# Changing an antibody's interface with a YheU family protein

The starting design is an antibody Fv that sits against the helices and an N-terminal loop of its target, a YheU family protein from Candidatus Tenderia electrophaga.

Target sequence: MIVPHTEIAKDTLLALIEEFVTRDGTDYGEHEVSTEQKIQQVMSQLERQEIYIVYSELHETCTLKTKQDLGRE

Starting design: VH: EVQLVESGGGLVQPGGSLRLSCAASGYTFTDYAINWVRQAPGKGLEWVGWIFTLSGKPTYAADFKRRFTFSLDTSKSTAYLQMNSLRAEDTAVYYCAKEQSLDPDNENSVGVWGQGTLVTVSS VL: DIQMTQSPSSLSASVGDRVTITCSASQDVRFFLNWYQQKPGKAPKVLIYFANKLQSGVPSRFSGSGSGTDFTLTISSLQPEDFATYYCQQDLKAPYTFGQGTKVEIK

The two are predicted to dock like this:
């Protein structure tokens, strides 16, 4: 289930985003991108509708998925 | 152009009620929460609360929970502040403001404020 | 609640002066810090958002810095139209609290 980010309290939203970016050990190229920069990138992507917050009632968890990944389900 | 216009202020006696309106234009109303802020004469700014404009879910500052109610008419892109059991200390200019965009590079990234509407609670 | 404390509460300055106003948060507000300018009888006007981003149409003599708990608004060369009251506000966690304000007056 897609949850609109504009309907989530900002401190809650940031906690979710922060957990997502720190759990993913993704390579960010030749310079390390700070956690704060990663969070700002995710916030911008949410605003541009490039990624979405998806809630699973079965797992009682939220995750972030790209628009393309939503189409696979 | 993003614009918010408050209305409905006026003179009311203690114990009375008043409903303020906040008409929004120039953006998709349901994309951003509406905040209510007030300022007593000669005083600083005080956050009253917000309402999420898609769900209609409100959040109030503790001092206002019992007497103030937020509501919406999304077909008119309008938020309302119902004030009940008014007291002299509720005398203030009341502002509505659009919540800030998360993308700092978006021209609509900052909160836009209305001009305010004056509520005077006096015998 | 996150308390926002501005310093100074008021100051007197001359046109051309460099003015610095500070804002301290009782808890970490990251970069969710706004600066507002308010003139008598007018609504507050956004100057700075996300701690250091200049609102469109605001002169470049205004700048913001800081993150976490300590923030600064700087006016590099004060102009006649800059005599006003300035407020900081955190907008990370409800209630979205304001500083008490800093009045900038003509010396």
């Amino acid at each position: 289930m897609i949850v609109p980010h504009t309907e989530i309290a900002k401190d809650t939203l940031l906690a979710l985003i922060e957990e997502f970016v720190t759990r993913d050990g993704t390579d960010y190229g030749e310079h390390e991108v700070s956690t704060e920069q990663k969070i700002q990138q995710v916030m911008s992507q949410l605003e541009r509708q490039e990624i979405y917050i998806v809630y699973s009632e079965l797992h009682e968890t939220c995750t972030l998925k790209t628009k393309q990944d939503l189409g696979r389900e | 152009e993003v614009q918010l216009v408050e209305s409905g202020g006026g003179l009311v006696q203690p114990g009375g009620s008043l409903r303020l309106s906040c008409a929004a234009s120039g953006y998709t109303f349901t994309d951003y929460a509406i905040n209510w802020v007030r300022q007593a004469p000669g005083k600083g700014l005080e956050w009253v609360g917000w309402i999420f404009t898609l769900s209609g879910k409100p959040t109030y500052a503790a001092d206002f929970k019992r007497r103030f109610t937020f509501s919406l008419d999304t077909s008119k892109s309008t938020a309302y502040l119902q004030m009940n059991s008014l007291r002299a200390e509720d005398t203030a200019v009341y502002y509505c403001a659009k919540e800030q965009s998360l993308d700092p590079d978006n021209e609509n990234s900052v909160g836009v404020w209305g001009q305010g509407t004056l509520v005077t609670v006096s015998s | 609640d996150i308390q926002m404390t501005q310093s100074p509460s008021s100051l007197s300055a001359s046109v051309g002066d460099r003015v610095t106003i500070t804002c301290s948060a009782s808890q970490d507000v990251r970069f969710f810090l706004n600066w507002y300018q308010q003139k008598p009888g007018k609504a507050p006007k956004v100057l700075i958002y996300f701690a250091n981003k200049l609102q469109s149409g605001v002169p470049s003599r205004f700048s913001g810095s800081g993150s976490g708990t300590d923030f600064t608004l700087t006016i590099s060369s004060l102009q006649p139209e800059d005599f006003a009251t300035y407020y900081c506000q955190q907008d990370l966690k409800a209630p979205y609290t304001f500083g008490q304000g800093t009045k900038v007056e003509i010396k």

All structures and binding changes here are computer predictions, not observations. H: and L: mark the antibody's heavy and light chains, each numbered sequentially, while target residues have no prefix.

H:Trp50, H:Phe52, H:Leu54 and H:Ser55 hold the target loop around Glu7, and H:Leu102 rests against Leu13 and Met43. H:Glu99 and L:Asp91 form salt bridges with Lys10, L:Phe32 covers Lys10 and Leu14, and L:Arg30 pairs with Glu18 and Glu36. Each candidate is built from and compared with the template, the best design so far.

## Candidate 1

What happens on changing H:lysine 57 to alanine, L:arginine 30 to tyrosine and L:tyrosine 96 to serine?

The candidate is predicted to bind more tightly and becomes the template. L:Tyr30 gives up the salt bridges to Glu18 and Glu36, but lies against Leu14 and hydrogen-bonds to Glu18. A ring with a hydroxyl plausibly suits this partly greasy, partly acidic patch. Light-chain packing also spreads onto Ile39, Met43 and Lys10. Neither H:Ala57 nor L:Ser96 keeps a target contact, though either could contribute indirectly.

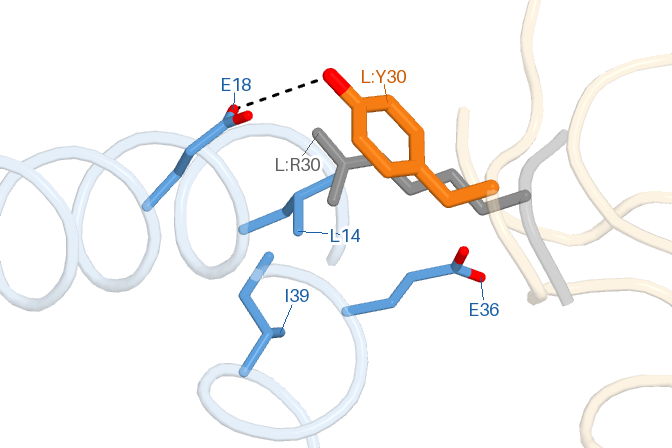
L:arginine 30 (gray) to tyrosine (orange), with target Leu14, Glu18, Glu36 and Ile39 (blue). Dashes in these pictures mark polar contacts in a single prediction; some don't hold up in repeat predictions, and the text doesn't count them.

## Candidate 2

What follows from H:alanine 33 to proline, H:asparagine 106 to aspartate and L:valine 29 to isoleucine?

The calculation favors this combination, which is carried forward. H:Pro33 grazes Thr6, and L:Ile29 stays off the target. Glu47 trades a hydrogen bond with H:Ser101 for packing and gains a backbone hydrogen bond from H:Leu102. Yet H:Asp106 brings a negative charge near Glu47, so the contacts do not clearly explain the gain.

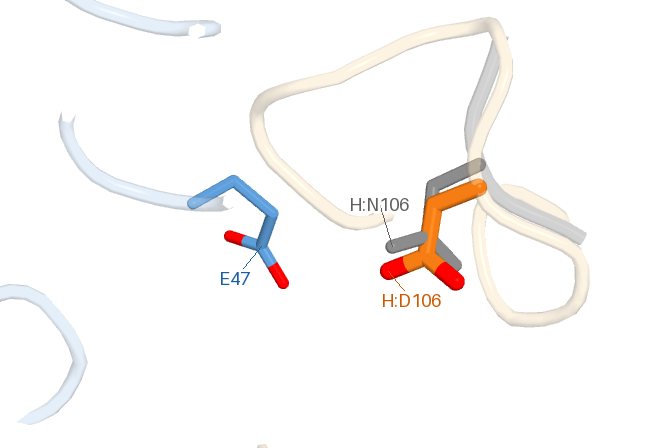
H:asparagine 106 to aspartate, beside Glu47.

## Candidate 3

How do H:phenylalanine 52 to leucine, H:serine 55 to valine and L:lysine 93 to leucine fare together?

This is expected to be a much weaker binder. It cannot be placed reliably, so only the old contacts offer clues. H:Phe52 covers Thr6, Glu7 and Ile8, H:Ser55 hydrogen-bonds to Glu7, and L:Lys93 brushes Asp11. Removing both the ring and the hydroxyl may loosen the grip on the target loop.

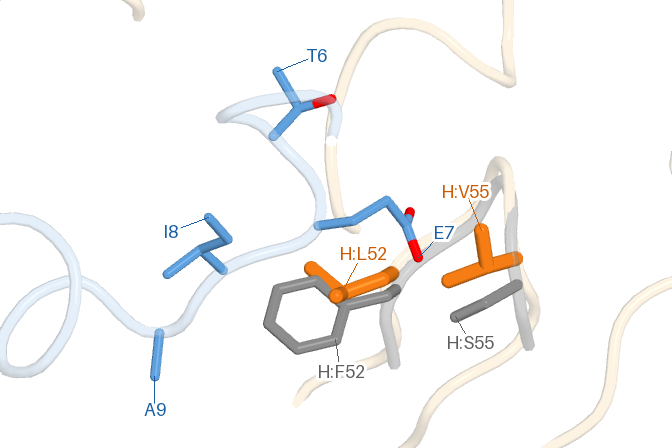
H:phenylalanine 52 to leucine and H:serine 55 to valine, overlaid on the template's pose near Thr6 through Ala9.

## Candidate 4

What about H:aspartate 31 to serine, H:phenylalanine 52 to methionine and L:tyrosine 30 to arginine?

The result is far inferior by the score. H:Met52 keeps Glu7 and Ile8 but loses Thr6, which H:Ser31, like the aspartate, only skims. L:Arg30 regains its salt bridges and still touches Leu14. Losing either aromatic ring could be responsible.

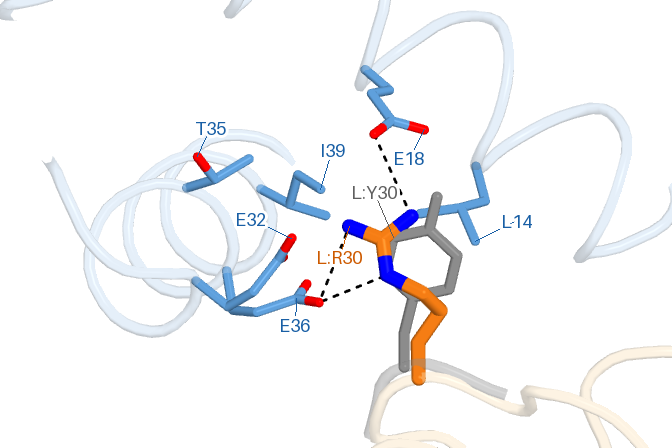
L:tyrosine 30 to arginine, among Leu14, Glu18 and Glu36.

## Candidate 5

Does H:serine 109 to glycine alter predicted binding?

Predicted binding is about the same, and the template stays. Neither residue has a lasting target contact, and glycine's extra flexibility brings no evident benefit.

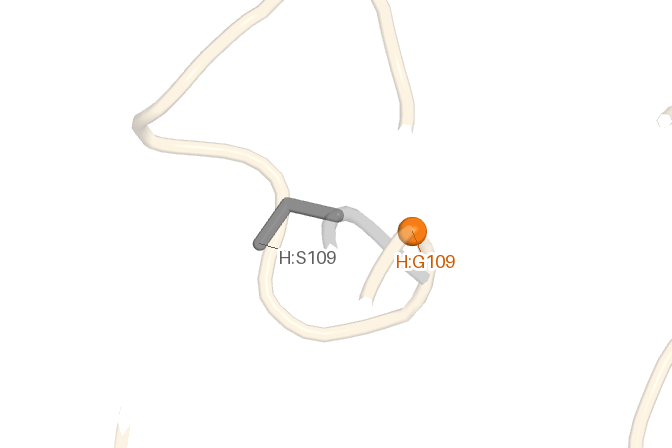
H:serine 109 to glycine, with no target residue near enough to draw.

## Candidate 6

What does H:serine 55 to arginine do?

The candidate is predicted to bind more weakly. Arginine retains the backbone hydrogen bond to Glu7 and replaces serine's side-chain hydrogen bond with packing and a salt bridge. Elsewhere, H:Phe52 gains Ala9 and L:Tyr30 loses packing against Glu18. A short hydroxyl may suit Glu7 better than a long, charged side chain that is costly to immobilize and strip of water.

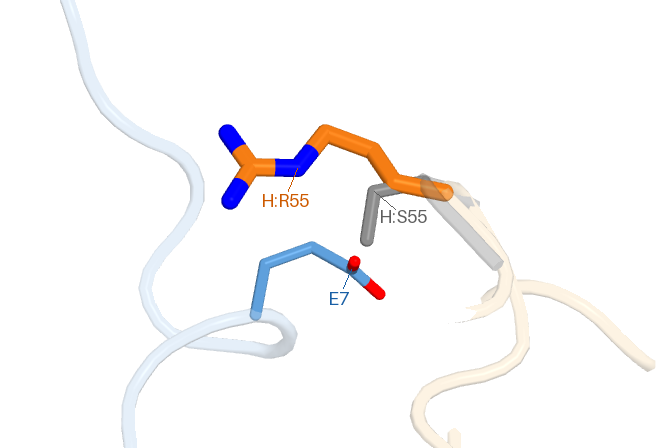
H:serine 55 to arginine, next to Glu7.

## Candidate 7

What comes of H:leucine 54 to tyrosine, H:leucine 102 to phenylalanine and L:tyrosine 30 to arginine?

The set is disfavored by the calculation. H:Tyr54 reaches Pro4, while H:Phe102 reaches Ile17 but loses the backbone hydrogen bond to Glu47. L:Arg30 restores its salt bridges as L:Phe31 leaves Ile39 and L:Leu92 leaves Leu14. The losses may outweigh the additions, but no single change can be blamed.

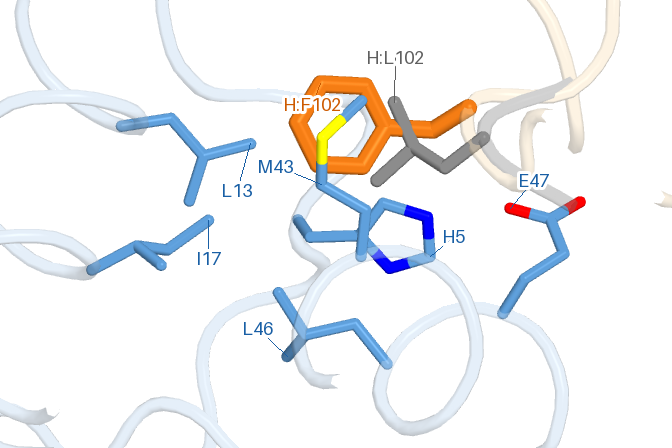
H:leucine 102 to phenylalanine, amid His5, Leu13, Ile17, Met43 and Glu47.

## Candidate 8

How does predicted binding respond to H:proline 33 to glutamine, H:threonine 53 to histidine and L:tyrosine 30 to asparagine?

A much weaker binder is expected. H:Gln33 and H:His53 turn glancing contacts into hydrogen bonds with Thr6 and Glu7. However, L:Asn30 keeps only Leu14, and H:Leu102 loses its bond to Glu47. Asparagine may be too short to reach Glu18, though the larger heavy-chain residues could also carry a cost.

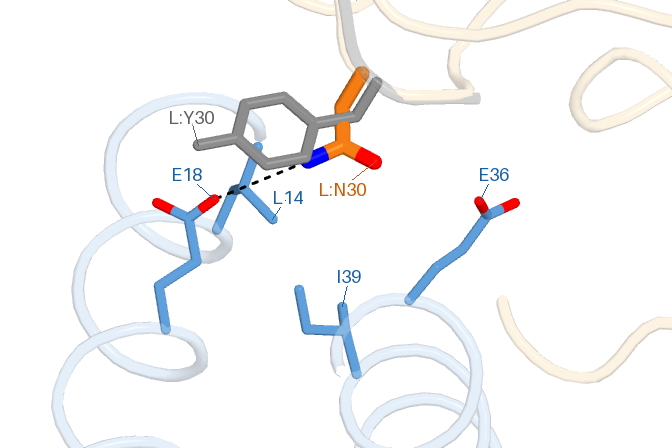
L:tyrosine 30 to asparagine, near Leu14 and Glu18.

## Candidate 9

What is the effect of H:leucine 54 to aspartate, H:serine 101 to aspartate and H:aspartate 103 to serine?

The calculation strongly disfavors it. H:Asp54 sits by Glu7, and H:Asp101, although hydrogen-bonded to His5, sits by Glu47. H:Ser103 holds Ser44 but gives up Glu47 and the salt bridge to Arg48. Repulsion between acids, together with the lost charge pair, is a likely explanation.

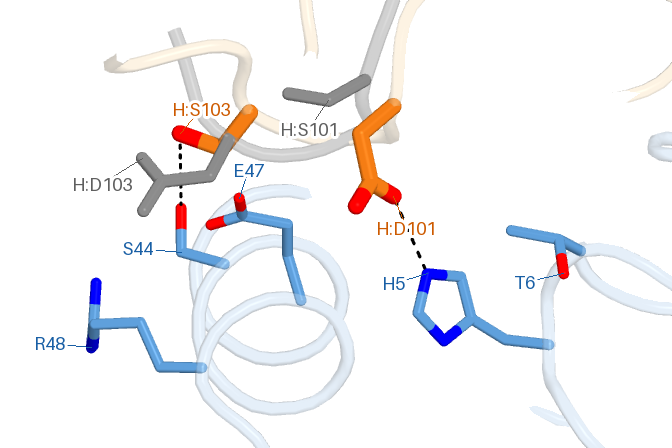
H:aspartate 103 to serine and H:serine 101 to aspartate, with His5, Ser44, Glu47 and Arg48.

## Candidate 10

How does H:glutamine 100 to arginine fare?

It is superior by the score and becomes the template. Glutamine brushes Lys10, whereas arginine has no persistent target contact. Meanwhile H:Pro104 settles against Gln40 and Met43, and H:Asp106 is no longer close to Glu47. The benefit therefore seems indirect, perhaps from reshaping this heavy-chain loop or offsetting its negative charge.

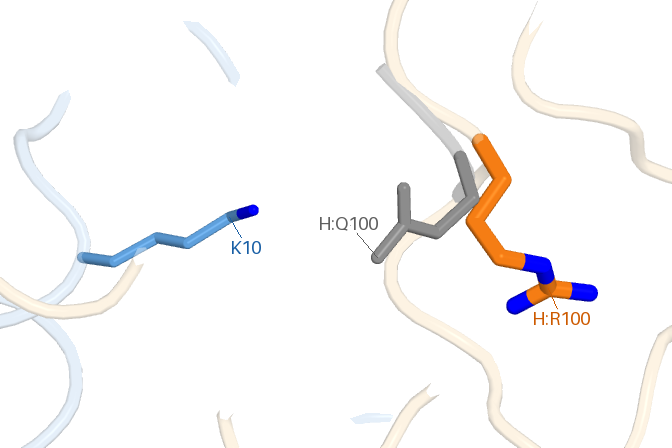
H:glutamine 100 to arginine, with Lys10.

## Candidate 11

What happens with H:leucine 54 to valine?

Binding is expected to be comparable, so leucine stays. The smaller valine preserves both the packing and the backbone hydrogen bond with Glu7, suggesting that leucine's extra length adds little.

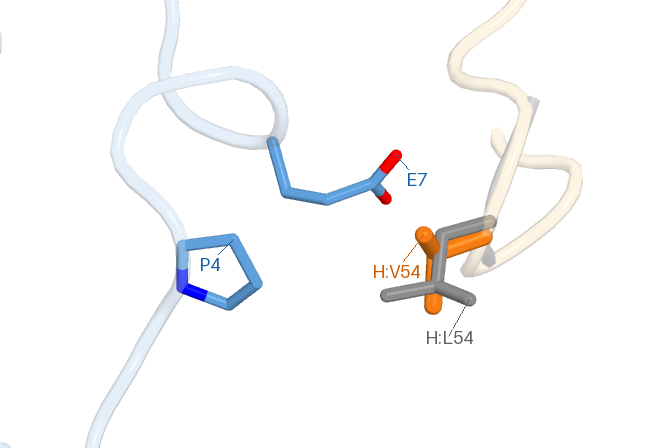
H:leucine 54 to valine, near Pro4 and Glu7.

## Candidate 12

And with H:leucine 54 to tyrosine?

The calculation has no clear preference, and the template stands. Tyrosine makes the same contacts with Glu7. The position probably tolerates different sizes because its hydrogen bond comes from the backbone.

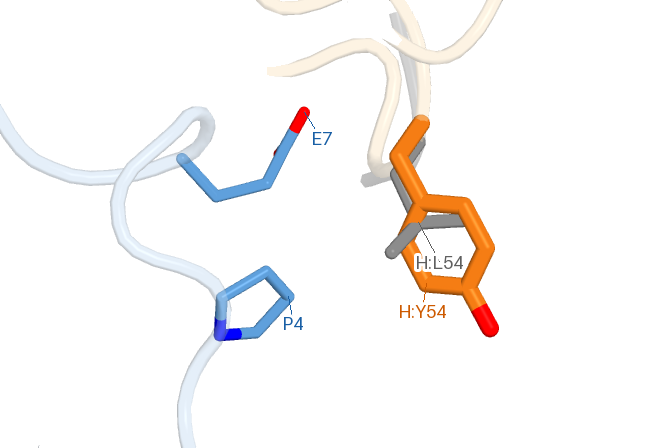
H:leucine 54 to tyrosine, near Pro4 and Glu7.

## Candidate 13

What results from H:aspartate 31 to tyrosine, H:leucine 54 to isoleucine and L:tyrosine 30 to arginine?

Weaker binding is predicted. H:Tyr31 still only grazes Thr6, and H:Ile54 adds Pro4. L:Arg30 keeps Leu14 but swaps packing and a hydrogen bond with Glu18 for a salt bridge. Every return to arginine has fared worse, which suggests a preference for tyrosine, although other changes always accompany it.

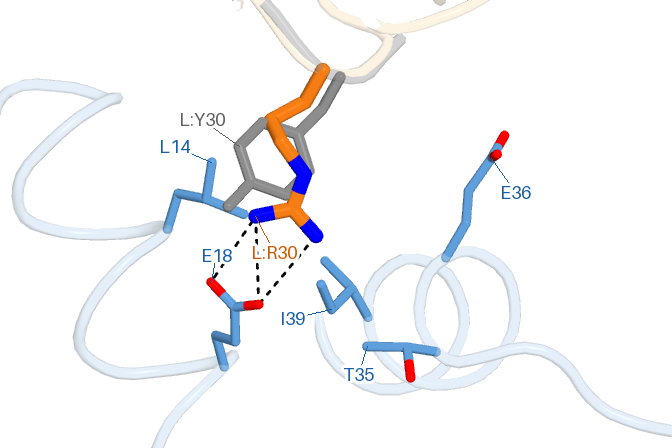
L:tyrosine 30 to arginine, with Leu14, Glu18 and Glu36.

## Candidate 14

Where do H:aspartate 103 to serine, L:aspartate 91 to tyrosine and L:leucine 92 to proline lead?

By the score, this candidate is far inferior. No dependable pose emerges. In the template, H:Asp103 pairs with Arg48, L:Asp91 pairs with Lys10, and L:Leu92 lies across Lys10, Asp11 and Leu14, with a backbone hydrogen bond to Asp11. The changes remove both charges, and proline, rigid and lacking an amide hydrogen, may disrupt that bond.

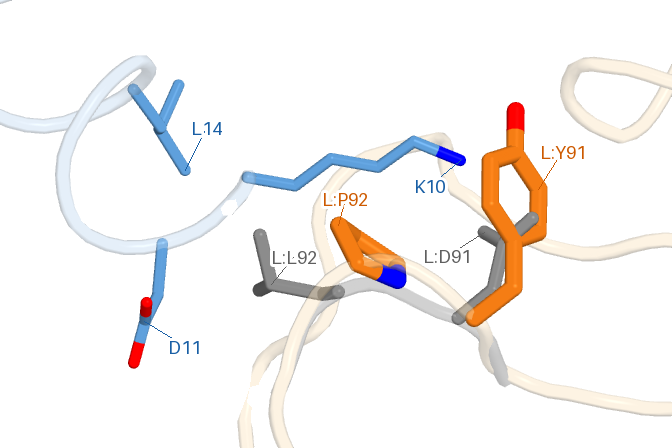
L:leucine 92 to proline and L:aspartate 91 to tyrosine, superimposed on the template's pose by Lys10, Asp11 and Leu14.

## Candidate 15

What do H:leucine 54 to isoleucine, H:serine 101 to phenylalanine and L:phenylalanine 31 to leucine produce?

The candidate is predicted to bind much more weakly. H:Ile54 adds Pro4 and H:Phe101 adds Thr6, but L:Leu31 loses Ile39 and Met43. H:Leu102 also releases His5 and Leu46, and H:Asp103 loses its salt bridge to Arg48. The new ring may displace its neighbors while the shorter L:Leu31 leaves greasy surface uncovered.

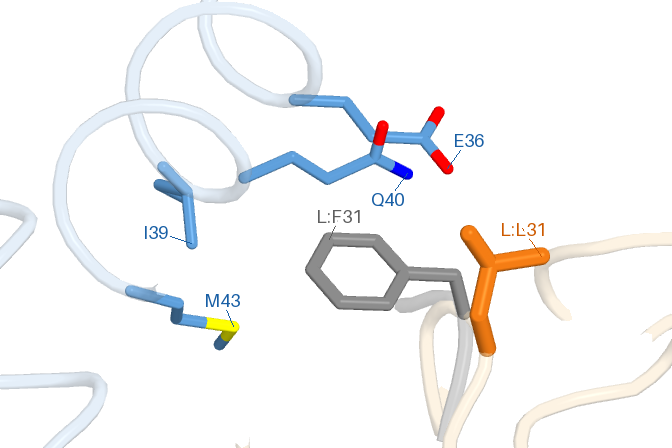
L:phenylalanine 31 to leucine, facing Glu36, Ile39, Gln40 and Met43.

## Candidate 16

Does L:phenylalanine 32 to isoleucine alter predicted binding?

This single change is strongly disfavored by the calculation, which finds no trustworthy placement. Phenylalanine lies against Lys10 and Leu14. Since isoleucine is also hydrophobic, the ring's flat shape and reach probably matter.

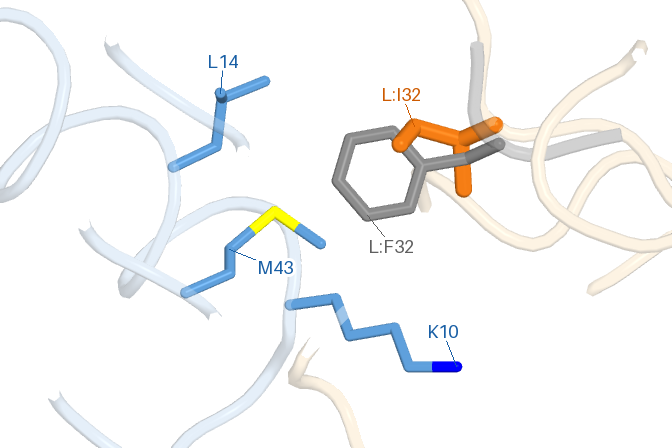
L:phenylalanine 32 to isoleucine, overlaid on the template's pose with Lys10, Leu14 and Met43.

## Candidate 17

What follows from H:serine 101 to arginine?

It is about level by the score, and serine stays. Arginine keeps the packing against Glu47 and adds a salt bridge, but H:Asp103 loses its own with Arg48. The two effects may cancel.

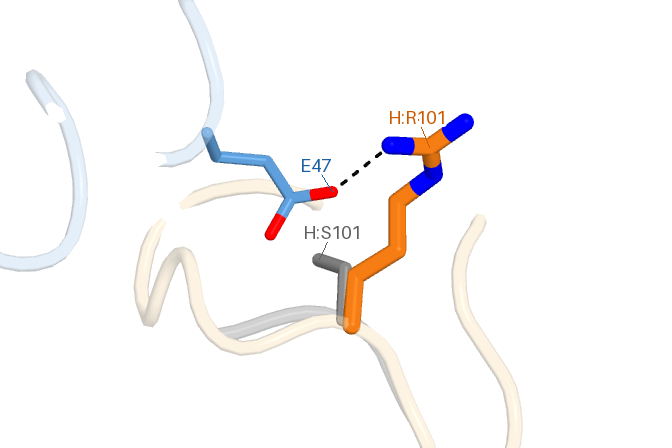
H:serine 101 to arginine, beside Glu47.

## The final design and what the target wants

Candidate 10, which also carries the changes from candidates 1 and 2, is the best overall. It is predicted to bind much more tightly than the start, with moderate confidence in its modelled interface.

Final design: VH: EVQLVESGGGLVQPGGSLRLSCAASGYTFTDYPINWVRQAPGKGLEWVGWIFTLSGAPTYAADFKRRFTFSLDTSKSTAYLQMNSLRAEDTAVYYCAKERSLDPDDENSVGVWGQGTLVTVSS VL: DIQMTQSPSSLSASVGDRVTITCSASQDIYFFLNWYQQKPGKAPKVLIYFANKLQSGVPSRFSGSGSGTDFTLTISSLQPEDFATYYCQQDLKAPSTFGQGTKVEIK

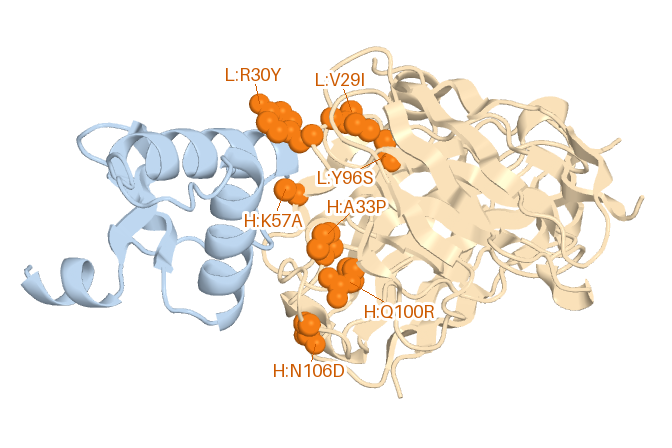
The final complex, with the target pale blue, the binder pale orange and side chains that differ from the start as orange spheres.

Along the target's helices, the predictions favor aromatic rings. The clearest case is L:Phe32 against Lys10 and Leu14. Combined changes also support L:Tyr30 between Leu14 and Glu18, and L:Phe31 over Ile39 and Met43. The favored design retains hydrophobic H:Leu102 and L:Leu92, and places acids opposite bases: H:Glu99 and L:Asp91 at Lys10, and H:Asp103 at Arg48. H:Arg100 appears to help indirectly.

At the target loop, the predictions favor the small hydroxyl of H:Ser55 and probably the ring of H:Phe52, while H:Leu54 can give way to valine or tyrosine. They argue against removing the interface rings, placing acids at H:54 and H:101 beside the target's glutamates, or counting on an added salt bridge to raise predicted affinity.